# Varying a minibinder against a wheat glutaredoxin domain

The target is a glutaredoxin domain-containing protein from Triticum.

Target sequence: MVSSTNEVRRTVQERPVVVVGRPECCLAVVARHLLLRQGVNPAVLEVSYDADPATLVYALRSKDDNTKLVTDVAFPVVFVGGRLLGGLDRLITMHIAEELVPLLRQAGALWL

Starting binder, the initial working design: MSIEELMEKLKKAKSDKAFLELFEIMKELYKKSGGKHSPESQKLFDFWYNRFEKHREKRRKENQ

Folding the sequences together gives this model.
Amino acid sequence: MVSSTNEVRRTVQERPVVVVGRPECCLAVVARHLLLRQGVNPAVLEVSYDADPATLVYALRSKDDNTKLVTDVAFPVVFVGGRLLGGLDRLITMHIAEELVPLLRQAGALWL
Amino acid sequence: MSIEELMEKLKKAKSDKAFLELFEIMKELYKKSGGKHSPESQKLFDFWYNRFEKHREKRRKENQ
């Protein structure tokens, strides 16, 4: 099932962790499994095969966000606490640095 | 690099940097094979993850 930009925006606002990827994307599954092993069950949304990740991220930017336009993003795209975390590379580097669990707690995705 | 070669390198990896580098290679293999999730792609990720977590657990013990 393919989600619209508005459905993605709503889910990012409602769920503490959201993974957005192309249908059947193995890297989105990797992101989900990494998060599951931390105790987090993210919302996983699929968008059209021809969706552009930079366009999607730009459309989802908060109007209070002072960050520059992000043009170097690839699916899967991960949002934590309603904010863009980044792609799978960012998720992995935060996991390795042991910064991922604190971020997930701050976002309300983990109770312990 | 083939999946088998990646798995052999994962068996020898001993640093965070090595695991990050091998993760990048895994992503490139996925892209070249169409990027679609499959039982084979799942096995490769599970192997990477299990080896990485063994490495991290060893590092945690050394820091205590």
């Amino acid at each position: 099932m393919v989600s619209s930009t508005n459905e993605v925006r709503r889910t990012v606002q409602e769920r503490p962790v959201v993974v957005v990827g192309r249908p059947e994307c193995c890297l989105a599954v990797v992101a989900r499994h990494l998060l599951l092993r931390q105790g987090v069950n993210p919302a996983v949304l699929e968008v059209s095969y021809d969706a552009d990740p930079a366009t999607l991220v730009y459309a989802l930017r908060s109007k209070d966000d002072n960050t520059k336009l992000v043009t170097d993003v690839a699916f899967p795209v991960v949002f934590v606490g309603g904010r863009l975390l980044g792609g799978l590379d960012r998720l992995i580097t935060m996991h390795i640095a042991e910064e991922l669990v604190p971020l997930l707690r701050q976002a309300g995705a983990l109770w312990l | 690099m083939s999946i088998e070669e990646l798995m052999e390198k994962l068996k020898k990896a001993k640093s965070d940097k090595a695991f990050l580098e091998l993760f990048e290679i895994m992503k490139e293999l996925y892209k070249k094979s169409g990027g679609k999730h499959s039982p084979e792609s799942q096995k490769l990720f599970d192997f990477w993850y299990n080896r990485f977590e063994k490495h991290r657990e060893k590092r945690r013990k050394e820091n205590q």

All structures and binding effects described here are predicted by computation, not measured.

## The binder's helices at target H95, I96 and D89

Does E53K leave the binder binding better or worse than the working design? Binder E53, on helix 3, hydrogen-bonds to target H95.

Prediction: Much worse. No reliable bound arrangement emerges. Lysine cannot accept a hydrogen bond as glutamate does, and its positive charge may be unwelcome near target R37.

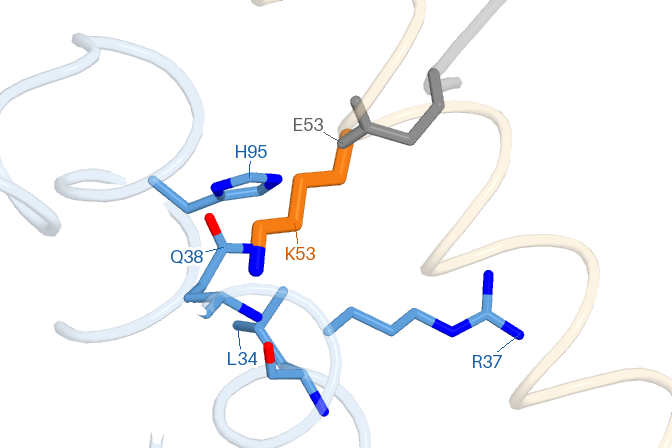
E53K laid onto the earlier pose near target R37, Q38 and H95, with the old side chain gray, the new one orange and target residues blue. Only one of the repeated predictions is pictured each time, with dashes for its possible hydrogen bonds; the text follows the consensus of the predictions, so the two can differ.

Would one anticipate weaker binding from L20I+K36E+E53P? Binder L20, on helix 2, rests on target I96, loop residue K36 grazes target E24 and C26, and E53 bonds to target H95.

Prediction: Yes, far weaker, with no dependable placement on the target. Proline could disrupt helix 3, and the new glutamate could repel target E24, but their effects are not separated.

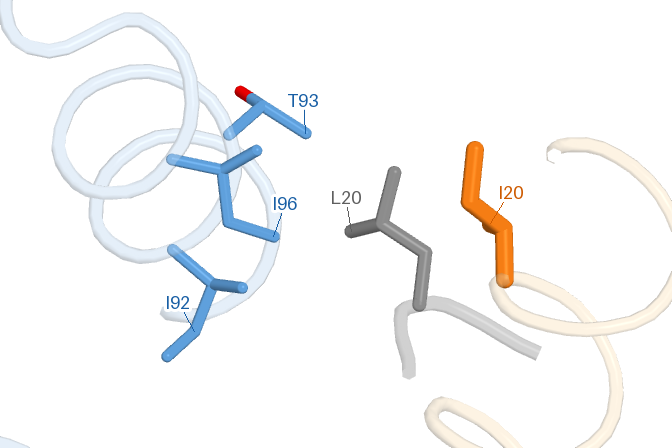
L20I laid onto the earlier pose beside target I92, T93 and I96.

Would you expect L20M to help the binder engage the target? Binder L20 lies against target I96.

Prediction: No, engagement seems unaffected, and the working design stays. M20 reaches both target I92 and I96, so a flexible nonpolar chain appears to be an adequate substitute here.

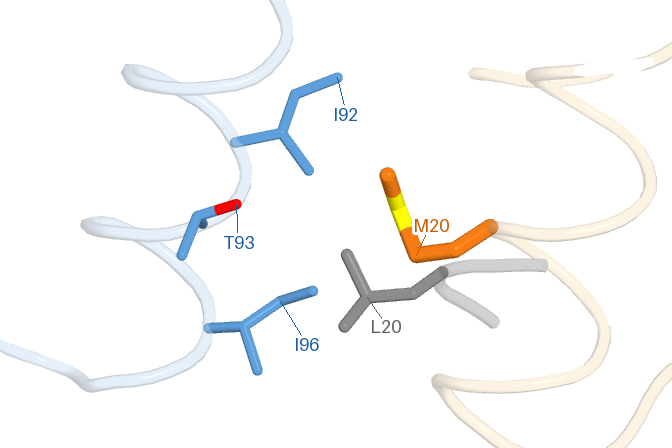
L20M beside target I92, T93 and I96.

Does K27R strengthen binding? Binder K27, on helix 2, leans on target L27 and forms a salt bridge with target D89.

Prediction: No, binding gets weaker. R27 only brushes target D89. The charge is preserved, so the bulkier tip may be harder to seat in this variant.

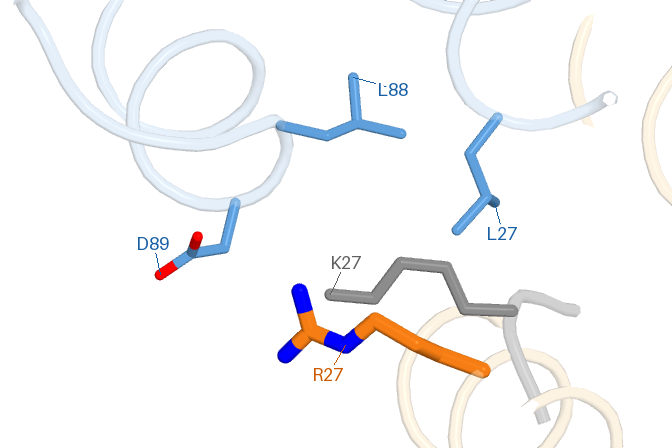
K27R near target L27, L88 and D89.

## The target's C26 to Q38 stretch and the binder's loop

Put plainly, does Y49L help or harm binding? Binder Y49, on helix 3, presses against target L34 and R37 and hydrogen-bonds to target Q38.

Prediction: It helps greatly, and this variant becomes the working design. L49 gives up the hydrogen bond but nestles against target H33, L34 and R37. Binder Y30 also gains a bond to the backbone of target C26, and binder F52 reaches target I92. A smaller, uncharged side chain probably lets the helix settle more comfortably.

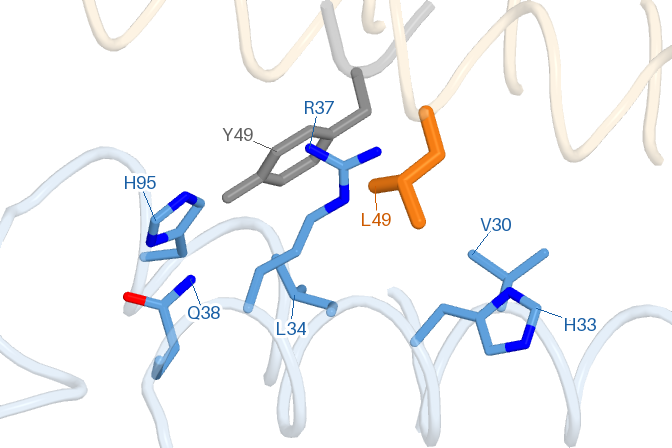
Y49L among target V30, H33, L34, R37 and Q38.

Is binding better or worse with H37F? Binder H37, in the loop between helices 2 and 3, sits against target E24 and C26.

Prediction: Much worse, and the binder finds no convincing pose. Phenylalanine is larger and lacks histidine's polar nitrogens, which may matter beside an acidic target residue.

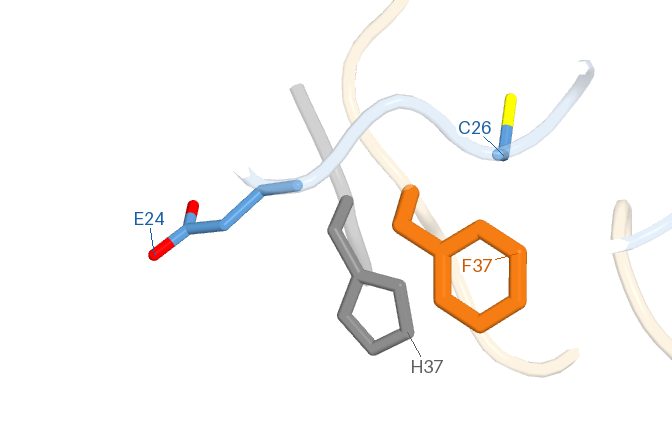
H37F next to target E24 and C26.

Should Y30H+F45Y+D46S be expected to bind less well? Binder Y30 touches target C26 and L27 and bonds to the C26 backbone. On helix 3, F45 covers target C26, L27 and V30, while D46 skims target H33.

Prediction: Yes, weaker binding is anticipated. The binder shifts, with Y45 reaching target L88 and I92 and hydrogen-bonding to target D89. H30 loses the backbone bond and scarcely meets target L27, and S46 skims target V30. The new contacts apparently fail to repay what the shift costs.

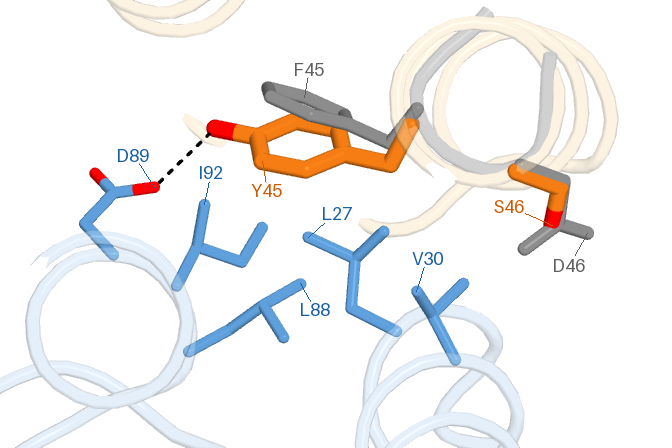
F45Y and D46S near target L27, V30, L88, D89 and I92, with the old binder laid onto the new pose.

## Contacts from target E98 across to the binder's loop

Would you expect R56L to improve engagement? Binder R56, on helix 3, lies on target I96, hydrogen-bonds to its backbone and pairs with target E98.

Prediction: No, engagement looks about equal, and the mutation is not kept. L56 rests on target H95, while binder R59 takes over both the backbone bond and the salt bridge. That substitution probably cushions the loss.

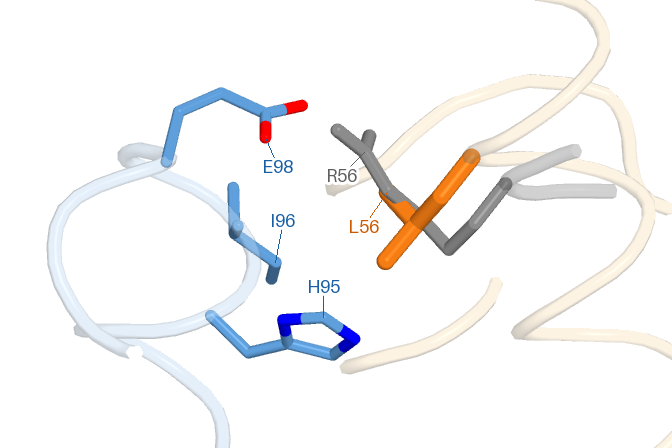
R56L near target H95, I96 and E98.

Does D16A+K27Q+H37Y strengthen binding? Binder D16, on helix 2, touches target I96, K27 meets target L27 and pairs with D89, and H37 lies on target E24 and C26.

Prediction: No, binding gets much weaker. Y37 keeps the same partners, but A16 hardly reaches target I96, and neutral Q27 only grazes target L88 and D89. The lost salt bridge is one plausible cause among several.

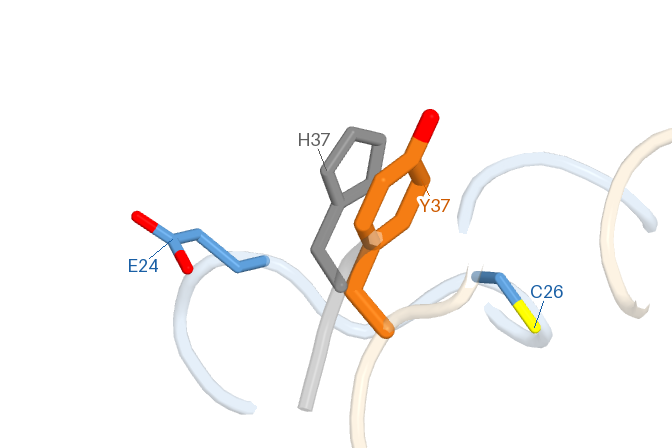
H37Y against target E24 and C26.

Does K27N+Q42M+L49Y help or harm? Binder K27 pairs with target D89, Q42 on helix 3 touches target V29, and L49 fits against target H33, L34 and R37.

Prediction: It harms binding badly, leaving no trustworthy pose. Undoing the favorable leucine and removing the lysine's charge could both contribute. The methionine's part is unknown.

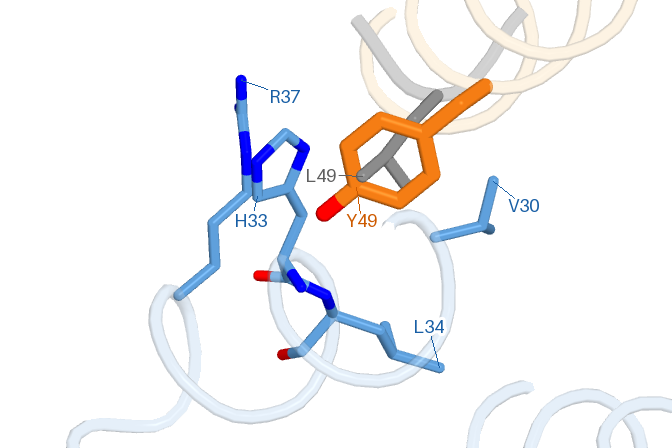
L49Y beside target V30, H33, L34 and R37.

Does H37L+L49Y+R56M leave binding better or worse? Binder H37 contacts target E24 and C26, L49 sits on the target helix around L34, and R56 engages target I96 and E98.

Prediction: Far worse, with no well-defined complex. Earlier single mutations make positions 37 and 49 likelier suspects than 56, although this variant cannot divide the blame.

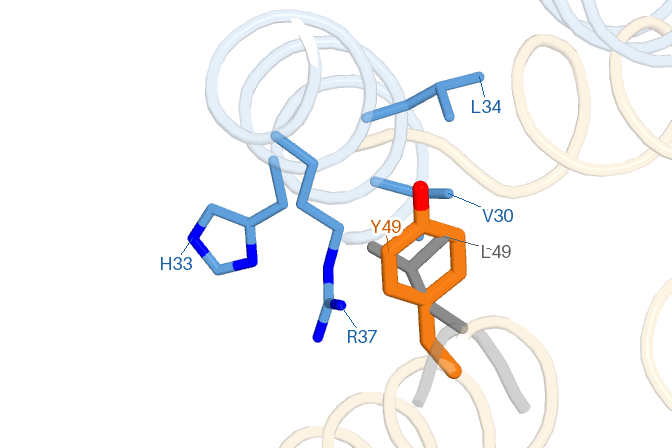
L49Y laid onto the earlier pose by target V30, H33, L34 and R37.

## The patches around target L34 and I96

Would one anticipate weaker binding from L49E? Binder L49 lies against target H33, L34 and R37.

Prediction: Yes, far weaker, and the binder has no secure placement. Although target R37 is positive, the cost of burying a carboxylate against target L34 probably outweighs any attraction.

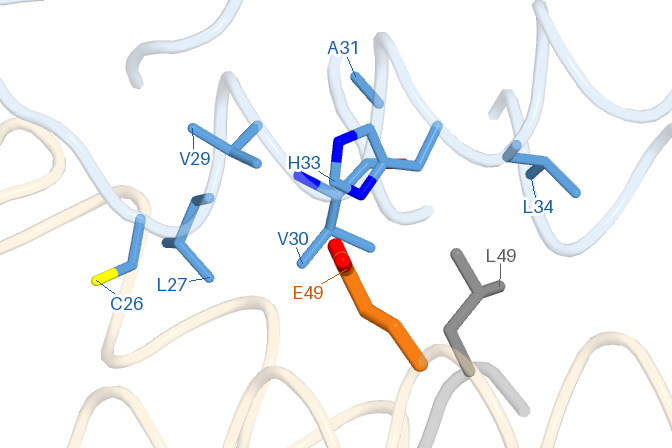
L49E laid onto the earlier pose near target V30, H33 and L34.

Would you expect L20N to help engagement? Binder L20 covers target I96.

Prediction: No, it should hinder engagement severely. N20 still touches target I96, but across the interface binder Y30 loses its backbone bond to target C26, and binder F45 leaves that cysteine. Since methionine was tolerated, a short polar amide is probably a poor partner for this greasy spot.

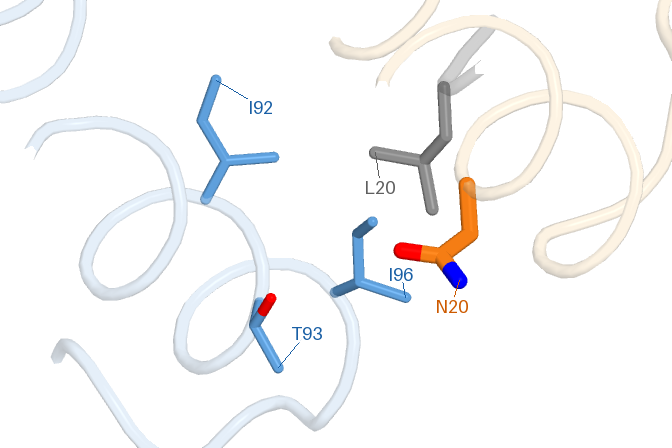
L20N beside target I92, T93 and I96.

Does D46A+L49P+F52Q strengthen binding? Binder D46 skims target H33, L49 rests around target L34, and F52 spans target I92, H95 and I96.

Prediction: No, binding weakens sharply and no credible pose remains. Proline may kink helix 3, while glutamine removes a broad nonpolar face. Either could be responsible.

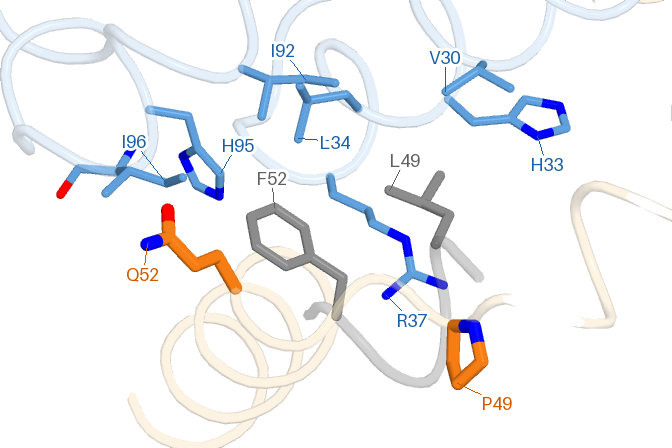
L49P and F52Q laid onto the earlier pose near target H33, L34, I92, H95 and I96.

Put plainly, does K27R+D46S+L49T help or harm? Binder K27 meets target L27 and D89, D46 grazes target H33, and L49 touches target H33, L34 and R37.

Prediction: Neither, really, so the working design stands. R27 now keeps both the L27 contact and the salt bridge, and S46 still grazes target H33. T49 retains only target L34, which binder E53 also reaches. Arginine's earlier penalty seems to depend on context, and a small, uncharged residue can apparently serve at 49.

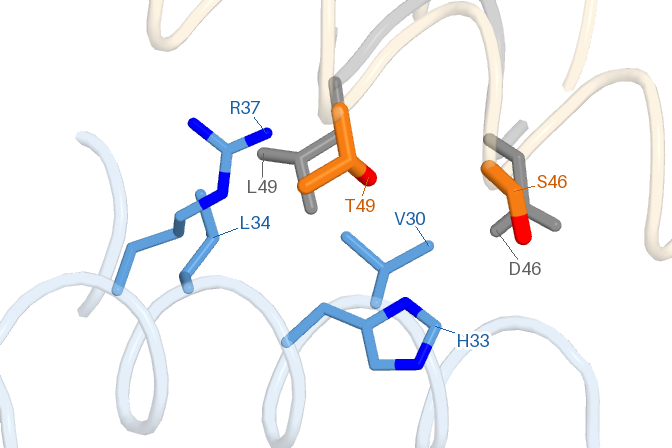
L49T and D46S near target V30, H33, L34 and R37.

## Polar contacts and the target's C26 and L27

Is binding better or worse with Y30N+E53K+R60K? Binder Y30 holds target C26 and L27, E53 touches target R37 and bonds to H95, and R60 pairs with target E98.

Prediction: Much worse. N30 and K60 barely reach their former partners, and K53 places a positive charge near target R37. That repulsion would fit the result for E53K alone, though all three mutations give up contacts.

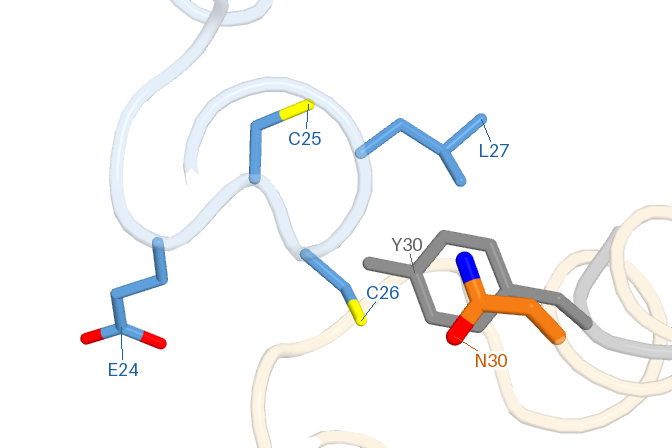
Y30N near target E24, C25, C26 and L27.

Should F23Y+N50D+R56L be expected to bind less well? Binder F23, on helix 2, lies on target L88 and I92. On helix 3, N50 hydrogen-bonds to target R37, and R56 engages target I96 and E98.

Prediction: No, better binding is anticipated, and all three mutations join the working design. Y23 keeps its packing and adds a hydrogen bond to target D89, while D50 forms a salt bridge with target R37. L56 rests on target H95 as binder R59 again takes over the arginine's bonds. R56L alone made little difference, so the new polar pairings are the likelier source of the gain, though neither is tested separately.

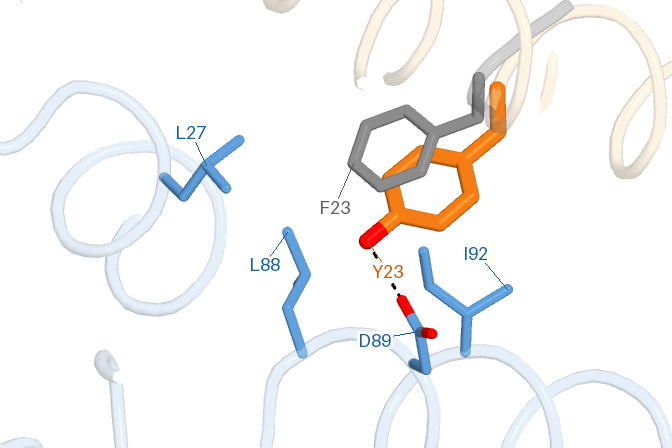
F23Y among target L27, L88, D89 and I92.

Would you expect D16V+Y30I+L56T to help engagement? Binder D16 touches target I96, Y30 lies on target C26 and L27 and bonds to the C26 backbone, and L56 meets target H95.

Prediction: No, it should hinder engagement greatly. V16 still touches target I96, but I30 keeps only its packing on target C26, and T56 makes no lasting contact. Losing the tyrosine may matter, and three residues branched close to the backbone could also destabilize the helices.

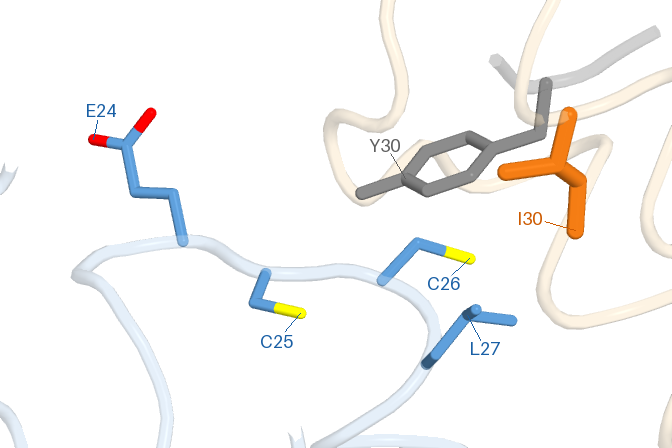
Y30I near target E24, C25, C26 and L27.

Does L20A+F45K+L49Q strengthen binding? Binder L20 covers target I96, F45 covers target C26, L27 and V30, and L49 lies against target H33, L34 and R37.

Prediction: No, binding gets far weaker, with no reliable docking. Three nonpolar contacts become small, charged or polar at once, probably leaving too little to match the target's hydrophobic surface.

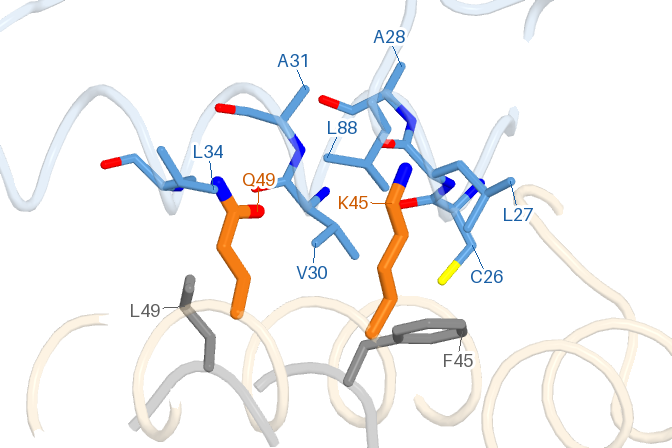
L49Q and F45K laid onto the earlier pose near target C26, L27, V30, L34 and L88.

## What this target wants from a binder

The best design overall carries F23Y+Y49L+N50D+R56L. Its interface is modelled with confidence, and it is predicted to bind far better than the starting binder.

Final sequence: MSIEELMEKLKKAKSDKAFLELYEIMKELYKKSGGKHSPESQKLFDFWLDRFEKHLEKRRKENQ

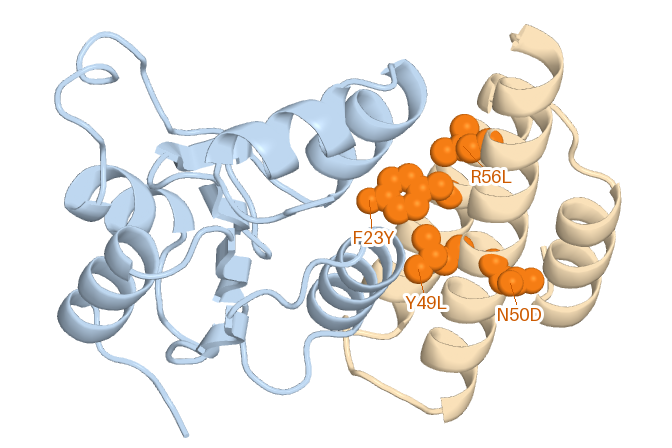
The final complex, with the target pale blue, the binder pale orange and side chains that differ from the start as orange spheres.

The predictions favor nonpolar packing edged with well-matched polar contacts. The clearest gain is leucine at binder position 49, against target L34. Threonine passes there in one combination, whereas tyrosine and glutamate fare much worse. Binder position 20 suits leucine or methionine over target I96, but not asparagine. The aromatic binder residues Y30, F45 and F52 appear worth keeping, though they are only changed alongside other mutations.

Around that core, the predictions favor binder K27 and Y23 facing target D89, binder D50 and E53 near target R37 and H95, and binder H37 beside target E24 and C26. Binder R56 is dispensable when R59 can reach target E98. They argue against a positive charge at 53, phenylalanine at 37 and polar replacements across the hydrophobic core, and, less directly, against proline in helix 3.